Mutating a minibinder against a probable dihydroxyacetone kinase regulator

The target is a probable dihydroxyacetone kinase regulator from Pseudomonadota, possibly a single domain of the full protein.

Target sequence: MNDLRVIKTHLAIQNALIELLDEKLFEKVQVQEIIEKALINRTTFYRYYSGESDLVGKLIKEVKAEYQDLLKKRFESGNLLRFMQTIGNRLLEKRRLILALWQIKTPRHHLYDDMHMLLKNAFIAHAKRITSDDKNWAEKNWDYQAHIFATIALESHKYYFEQGKLLPIPQVFEEWIEMVQVLKSV

The binder is a three-helix miniprotein of 68 residues, starting as: MSNIVLMAQAFSFFSGANAEEEKQVADMAEDFIKENYDDPEEKERDLKILERFRKEIEEMKKLEEEEE

Folding the sequences together gives this model.
């Protein structure tokens, strides 16, 4: 088990960042404000991070790694359920952090776009595997459908995260089907 | 095409659905295929792909029961 004091310090820094991003753009966030909200001293902050950009970059790297591992583990048999339950609980606890990081779109920090690309590529790989035996699909370009899928999936999660909820998967899928059917009948 | 089955699998898979949620999504995809497909070859093809998805769901369900 990691040192509880270290864990509490990182959570305090993360929560301070989230609160500041509710108030102002990332470009206006200063280390001094993070330190004051986290109730830590400057030396403690700089033990872990060199500045605001380094903090965000490390948080994004952590979230990306967890998301990428989730996507990868879904293709592996045997232990997927246990891993998904563990990740799901951690993502639920990190909903506020993820939403806050998604607000940051700079040339260096663009978590939403990174997750969109990861999901799009995962969809393409999945689609090609499922249709590998079908000559009708041998030359299909999945780029557009994968882009739209990734957009719908991420925006669906964002919509419910903003309400403090996990995505109600069957209900959302049913509503998506219903929307398509209504558009066809009009 | 099997877009509805692919979407059902991908949406469930990448959203972290448990076995019961995946079953519900698969049921809706099956209803969609039965109600909206005109071409018998496409219908049979997509129902076959869906049956493969249902086998994966049953495998996941067994793993969930072992974790209890």
């Amino acid at each position: 088990m990691n040192d509880l004091r270290v864990i509490k310090t990182h959570l305090a820094i993360q929560n301070a960042l989230i609160e500041l991003l509710d108030e102002k753009l990332f470009e206006k966030v200063q280390v001094q404000e993070i330190i004051e909200k986290a109730l830590i001293n400057r030396t403690t902050f700089y033990r872990y991070y060199s500045g605001e950009s380094d903090l965000v970059g490390k948080l994004i790297k952590e979230v990306k790694a967890e998301y990428q591992d989730l996507l990868k583990k879904r293709f592996e048999s045997g232990n997927l359920l246990r891993f998904m339950q563990t990740i799901g609980n951690r993502l639920l606890e990190k909903r506020r952090l993820i939403l806050a990081l998604w607000q940051i779109k700079t040339p260096r920090h663009h978590l939403y776009d990174d997750m969109h690309m990861l999901l799009k590529n995962a969809f393409i790989a999945h689609a090609k595997r499922i249709t590998s035996d079908d000559k009708n699909w041998a030359e299909k370009n999945w780029d557009y459908q994968a882009h739209i899928f990734a957009t719908i999936a991420l925006e669906s999660h964002k919509y419910y995260f903003e309400q403090g909820k996990l995505l109600p998967i069957p209900q959302v899928f049913e509503e998506w089907i219903e929307m398509v059917q209504v558009l066809k009948s009009v | 095409m099997s877009n509805i089955v692919l979407m059902a699998q991908a949406f469930s898979f990448f959203s972290g659905a448990n076995a019961e949620e995946e079953k519900q999504v698969a049921d809706m995809a099956e209803d969609f295929i039965k109600e909206n497909y005109d071409d018998p070859e496409e219908k049979e093809r997509d129902l076959k792909i869906l049956e493969r998805f249902r086998k994966e769901i049953e495998e996941m369900k067994k793993l969930e029961e072992e974790e209890e």

The site is mostly helical. It offers a hydrophobic surface that includes target F123, F149, I169, F173 and W176, bordered by polar residues such as R74, H126, R129 and D134. Binder helix 1 lies along this surface, helix 2 covers the target from P170 to Q181, and helix 3 reaches I130 and L81. Every residue named here with a number above 68 belongs to the target, and the rest belong to the binder.

All structures, and all verdicts on whether binding rises, falls or holds, come from computation rather than measurement. Each design is made from the best one so far, the incumbent, and compared with it.

The first design is E35L/E67D. In the starting binder, E35 on helix 2 grazes target Q181, and E67 at the end of helix 3 rests against R82. Predicted binding is unchanged, and the starting design remains the incumbent. L35 finds no steady partner, while D67 touches L81 and forms a salt bridge with R82. Binder F32 loses Q181, so the bridge may be offset, or may be worth little at an exposed helix end.

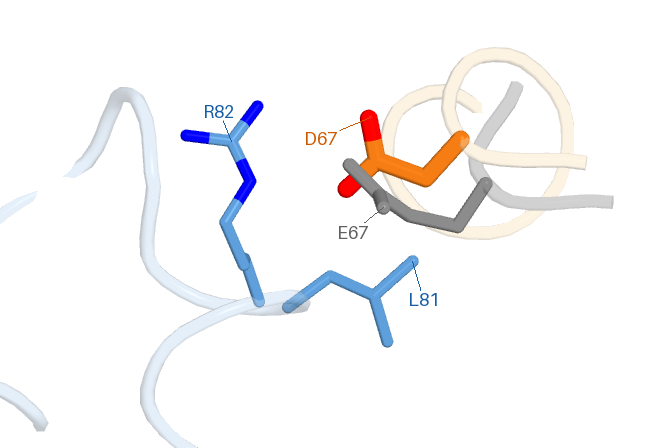
E67D beside target L81 and R82, with the old side chain in gray, the new one in orange and target residues in blue. These views use one predicted model apiece and draw its polar contacts as dashes; the text counts only contacts that most of the models share.

E21R/N36K/M60V changes E21, which lies against target P170, along with N36, which brushes Q181 and K184, and M60, which brushes R74 and L81. The design is predicted to bind worse and is dropped. It cannot be placed reliably on the target, so there are no new contacts to explain the loss.

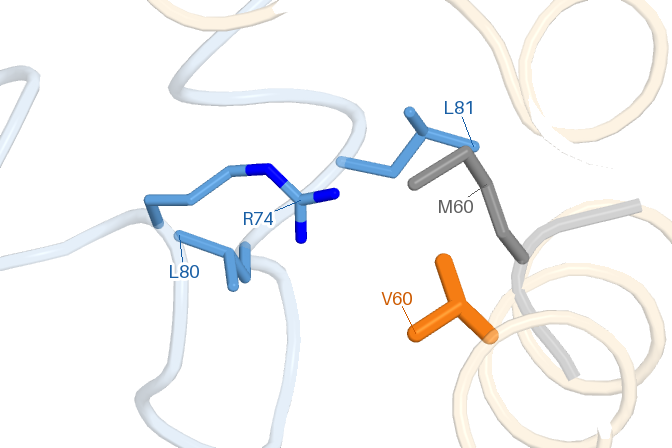
M60V with target R74, L80 and L81.

In F13W/S15A/E21P, the outgoing F13 on helix 1 lies against target R74 and hydrogen bonds to it through the backbone, S15 touches I169, and E21 touches P170. Predicted binding is reduced, and the incumbent stays. The placement is again uncertain. Tryptophan adds bulk and proline restricts the backbone of helix 2, but neither is tested alone.

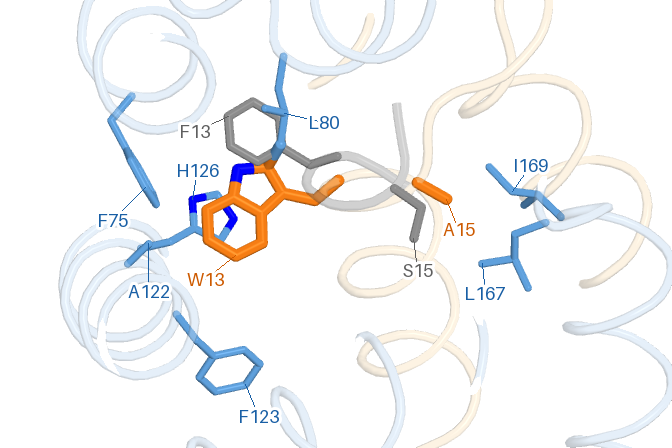
F13W and S15A among target residues including F75, F123, H126 and I169.

V25F replaces a helix 2 valine that sits against target F173. The mutation is predicted to weaken binding and is not kept. No dependable model of the complex emerges. A plausible inference is that valine already fills the space beside F173, leaving no room for another ring.

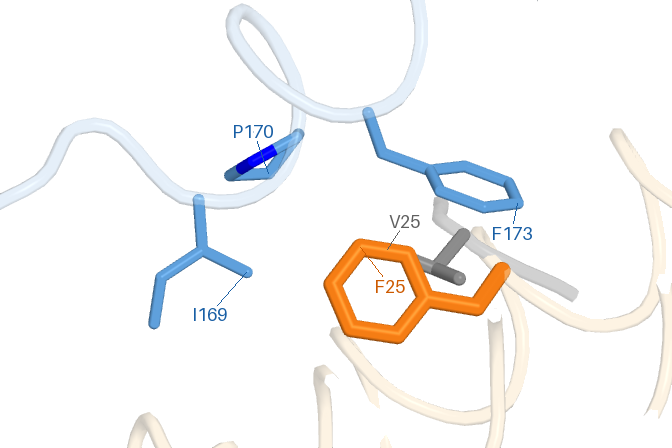
V25F near target I169, P170 and F173.

E67A removes the glutamate that rests against target R82. It is predicted to boost binding and becomes the incumbent. A67 touches L81 instead, and binder L63 loses contact with G78. Aspartate also reached L81 without a net gain, so the contact alone is an incomplete explanation. Alanine may help by being small, nonpolar and well suited to a helix.

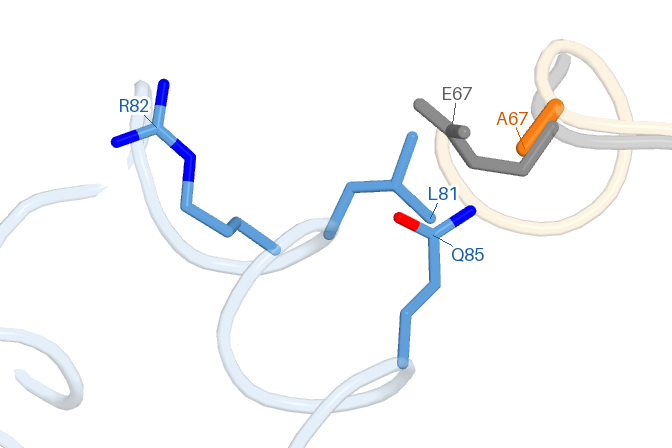
E67A with target L81, R82 and Q85.

N36F/E56R/L63K alters N36, at the fringe of target Q181 and K184, E56, which has no steady partner, and L63, which now lies against L80. The calculation strongly disfavors it, and it is discarded. No reliable binding position is found. The two helix 3 mutations add positive charge on a side of the site that carries arginines, a possible but untested cause.

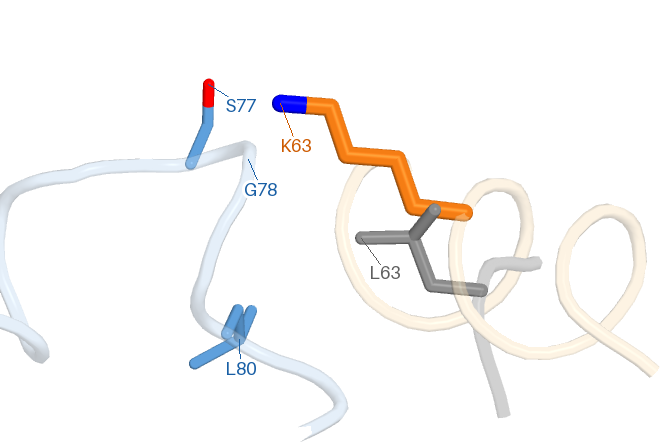
L63K near target S77, G78 and L80, with the variant overlaid on the earlier design's pose.

N3V/E35S/I49F changes three lightly engaged residues: N3 near target W137, W142 and Q145, E35 near Q181, and I49 near I130. The design is predicted to bind worse and is set aside. V3 only skims Q145, S35 has no steady contact, and F49 skims I130 and D134, while binder R52 gains a hydrogen bond to the I130 backbone. The new hydrophobic side chains appear to bury little, though the contacts do not single out a cause.

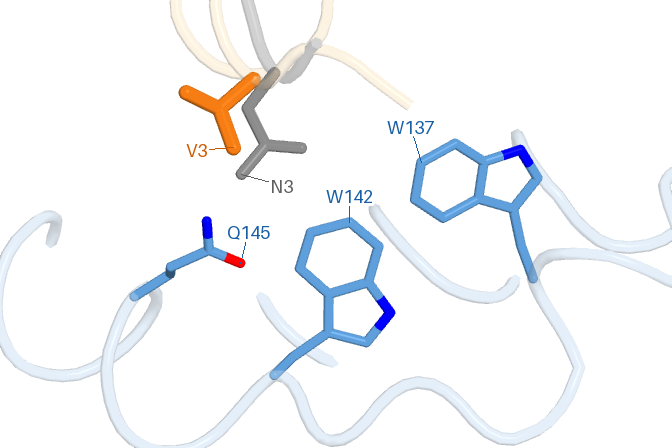
N3V with target W137, W142 and Q145.

I49L swaps the isoleucine that grazes target I130 for its isomer. Predicted binding is unchanged, so the incumbent keeps I49. Leucine grazes I130 just as lightly, suggesting that the branching of this side chain matters little.

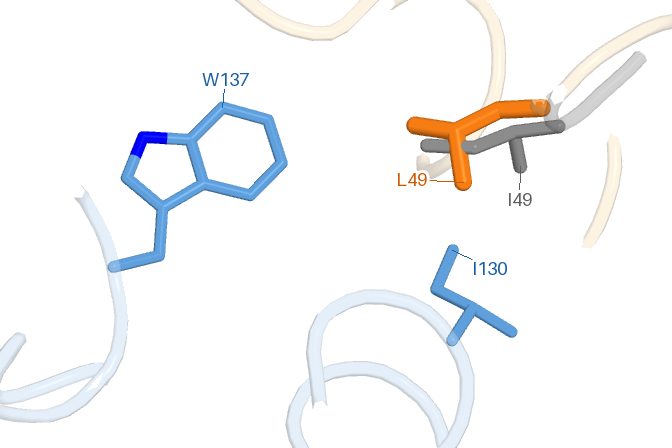
I49L near target I130 and W137.

L6V/M7F changes neighbors on helix 1. L6 contacts target F123, A127, I130 and W142, and M7 contacts F123 and F149. Predicted binding is greatly improved, and this becomes the incumbent. V6 keeps the partners of leucine, F7 lies against F123, Q145 and W176, and binder R45 gains contact with D134. A rigid ring probably suits this aromatic pocket better than flexible methionine, and the smaller valine may make room for it, but only the pair can be credited.

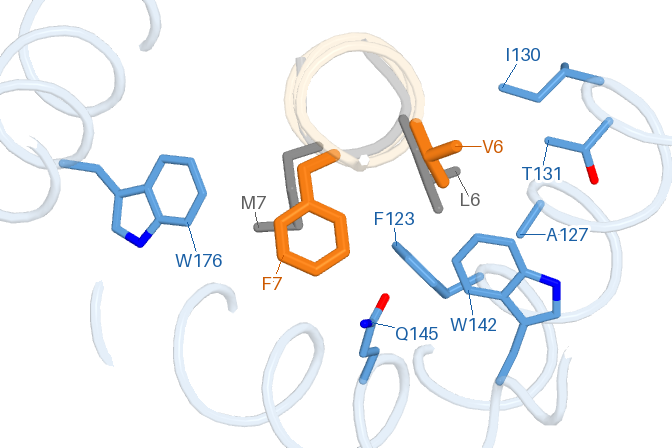
L6V and M7F among target residues including F123, A127, W142, Q145 and W176.

Q9S/F13Y/R45H involves the polar border. Q9 touches target H126 and I130, F13 touches R74 and H126, and R45 on helix 3 lies against D134 and W137, forming a salt bridge with D134. The design is predicted to bind much better and takes over as the incumbent. S9 hydrogen bonds to H126, Y13 keeps its ring contacts and hydrogen bonds to R74, and H45 hydrogen bonds to D134 and N136. Binder R52 gains contact with I130 and a bond to the R129 backbone, despite the nearby like charge, while V6 loses I130. Well-placed hydrogen bonds around the hydrophobic center likely explain the gain, which belongs to the mutations as a group.

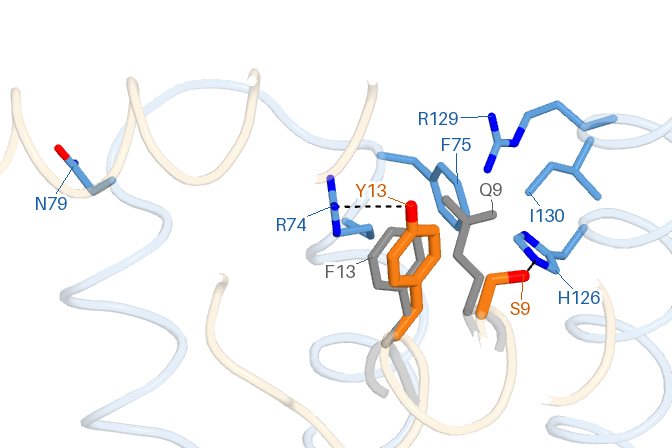
F13Y and Q9S with target residues including R74, H126, R129 and I130.

E22S shortens the helix 2 glutamate that lies against target R74 and forms a salt bridge with it. It is predicted to diminish binding and is rejected. S22 has no steady contact, and the hydrogen bonds from binder Y13 and the E56 backbone to R74 disappear, as does one from S15 to H157. The glutamate probably holds the flexible arginine where other binder groups can reach it.

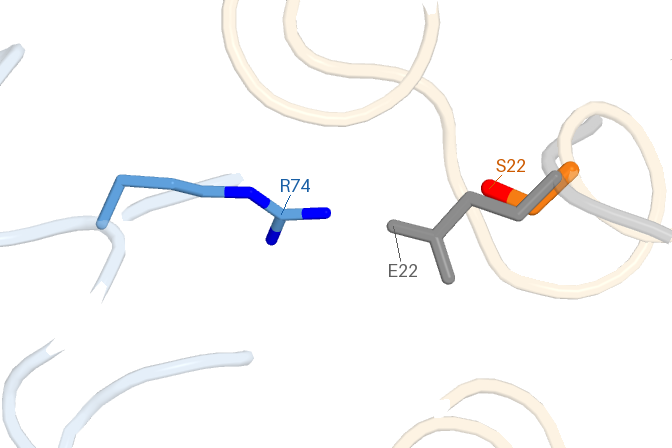
E22S beside target R74.

S12I/M60V/A67V introduces branched side chains at S12, which brushes target I169, M60, which now lies against R74, and A67, which touches L81. Predicted binding is sharply reduced, and the incumbent stands. I12 only grazes R74, and neither valine holds a contact. The bonds from Y13 to R74, S15 to H157 and R52 to the R129 backbone are lost, although binder V6 and R52 gain contacts with I130, and A10 a backbone bond to H126. The binder seems to shift, perhaps because side chains branched so near the backbone fit helices poorly.

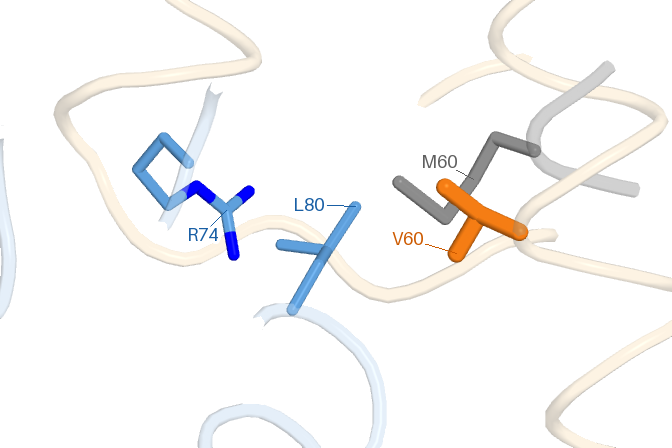
M60V near target R74 and L80.

N3F replaces the asparagine just before helix 1, which in the incumbent touches target W142 and hydrogen bonds to Q145. The calculation disfavors it, and N3 stays. F3 touches both residues but cannot form the side-chain bond. A polar residue appears to suit this edge better, consistent with the earlier design containing valine here.

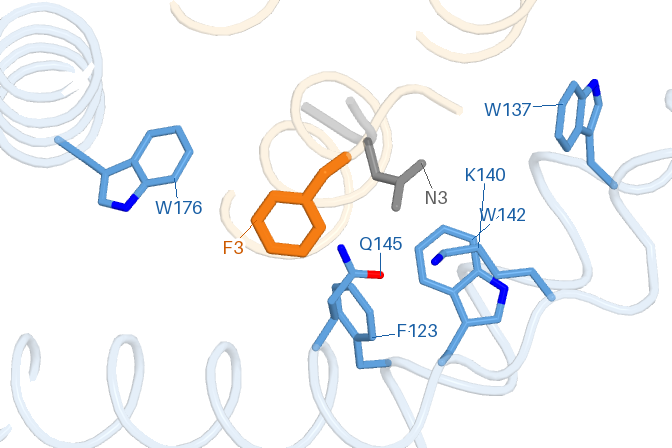
N3F among target residues including W137, K140, W142 and Q145.

F14V/N36Y/I49M changes F14, nestled among target L71, L119, A122 and H126, together with N36, whose backbone bonds to K184, and I49, which now rests on I130. It is predicted to bind far worse and is not carried forward. V14 contacts F75, L119 and F149. Y36 keeps the backbone bond and adds Q181, and M49 touches I130 and T131. Elsewhere binder V6 and F7 gain contacts, but F11 loses F149 and the bonds from Y13 to R74 and R52 to R129 break. An underfilled pocket at position 14 is the likeliest cause, though it is not isolated.

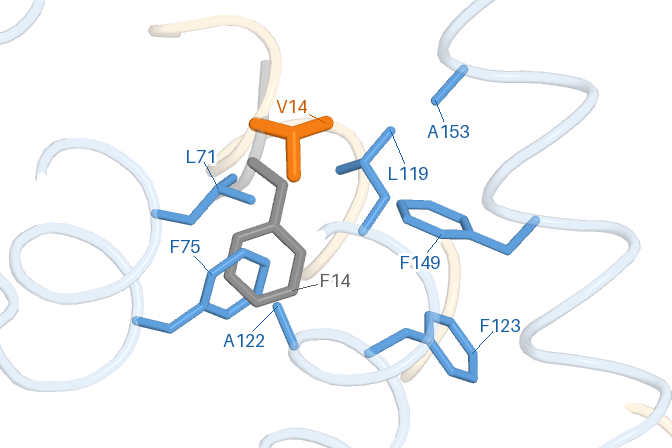
F14V among target residues including L71, F75, L119, A122 and F149.

Y13F/H45K changes Y13, which touches target R74 and H126 and hydrogen bonds to R74, and H45, which hydrogen bonds to D134 and N136. The pair is predicted to weaken binding greatly and is dropped. F13 retains the ring contacts and K45 lies against D134 and W137, but neither keeps the hydrogen bonds. Binder R52 also loses a salt bridge with D133. The lost polar contacts probably matter, although their shares cannot be separated here.

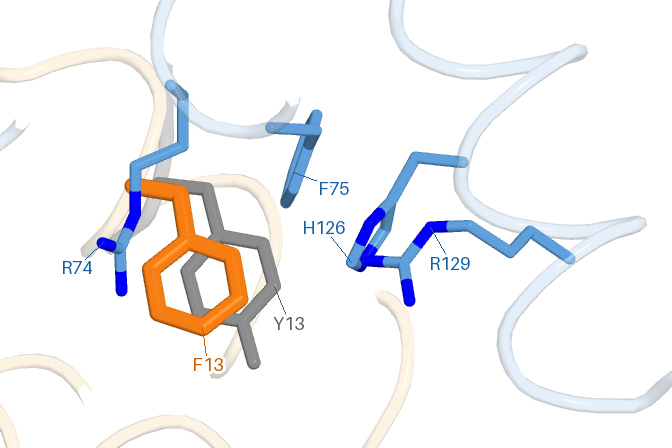
Y13F with target R74, F75, H126 and R129.

S9L/F53N replaces S9, hydrogen bonded to target H126, and F53 on helix 3, which skims I130. Predicted binding is much reduced, leaving the incumbent in place. L9 trades the bond for contact with I130, which V6 also gains, and N53 has no steady partner. The bonds from Y13 to R74 and S15 to H157 vanish, along with the contact of F32 with Q181. Leucine may displace helix 1, or losing F53 may loosen the binder's own core.

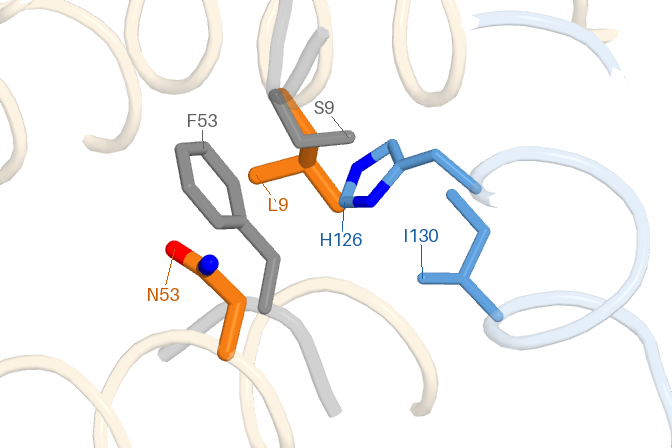
S9L and F53N near target H126 and I130.

H45Y alters only the histidine bonded to target D134 and N136. Predicted binding is essentially unchanged, and H45 is retained. Y45 lies against D134 and W137 without those bonds, while binder R52 gains a bond to the I130 backbone, gives up one to S132 and escapes the like charge of R129. The histidine bonds thus appear replaceable. This points toward Y13F as the costlier half of Y13F/H45K, though lysine itself could also be unfavorable.

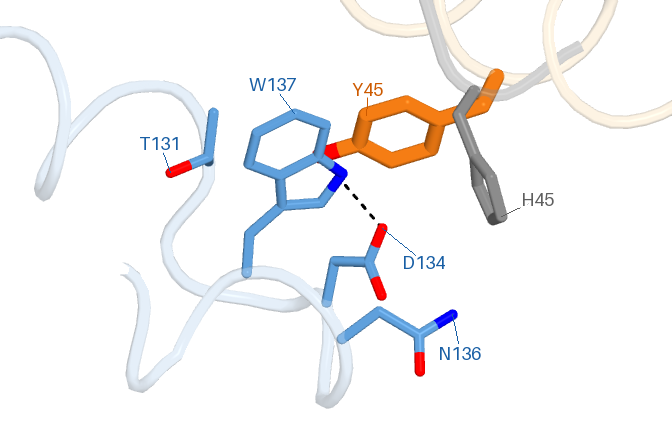
H45Y with target T131, D134, N136 and W137.

S9K/A10L enlarges two helix 1 residues: S9, bonded to target H126, and A10, tucked against F123 and F149. The design is predicted to bind much worse and is discarded. K9 touches I130, and L10 adds H126 and I130 to the partners of alanine. However, the position 9 bond is gone, Y13 loses both H126 and its bond to R74, and S15 loses its bond to H157. As with S9L, extra bulk probably pushes helix 1 out of position.

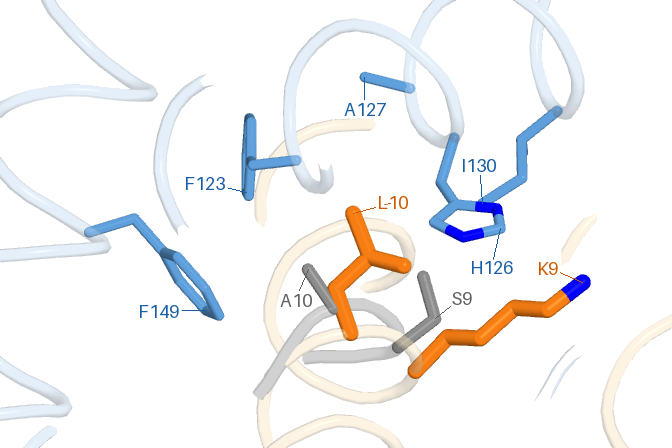
A10L and S9K among target F123, H126, A127, I130 and F149.

The best design overall carries L6V/M7F/Q9S/F13Y/R45H/E67A. It is predicted to bind far better than the start, and its interface is modelled with confidence.

Final sequence: MSNIVVFASAFSYFSGANAEEEKQVADMAEDFIKENYDDPEEKEHDLKILERFRKEIEEMKKLEEEAE

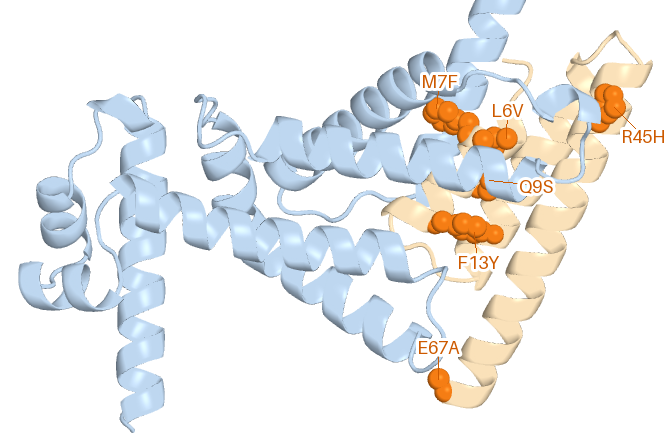
The whole final complex, with the target in pale blue, the binder in pale orange and the side chains that differ from the start as orange spheres.

Against this target, the predictions favor a helix 1 that alternates aromatic anchors with small residues. In the final model, binder F7 meets target F149 and W176, F14 sits among L71, L119 and A122, and F11, never mutated, spans F149, I169, F173 and W176. Between them, V6 and A10 fit against F123. On helix 2, a compact V25 suits target F173, with M28 and F32 extending the hydrophobic cover.

At the border, the predictions favor specific polar partners: binder Y13 and E22 for target R74, S9 for H126, and N3 for Q145. The bond from Y13 to R74 is missing in most of the later designs predicted to bind worse, making it a useful sign of a well-seated helix. Alanine is favored at binder position 67, while position 45 accepts histidine or tyrosine and position 49 isoleucine or leucine. The calculations argue against phenylalanine at positions 3 and 25 and against removing the acid at 22. On the less direct evidence of combined mutations, they also disfavor enlarging positions 9 and 10, shrinking F14 and removing the hydroxyl of Y13.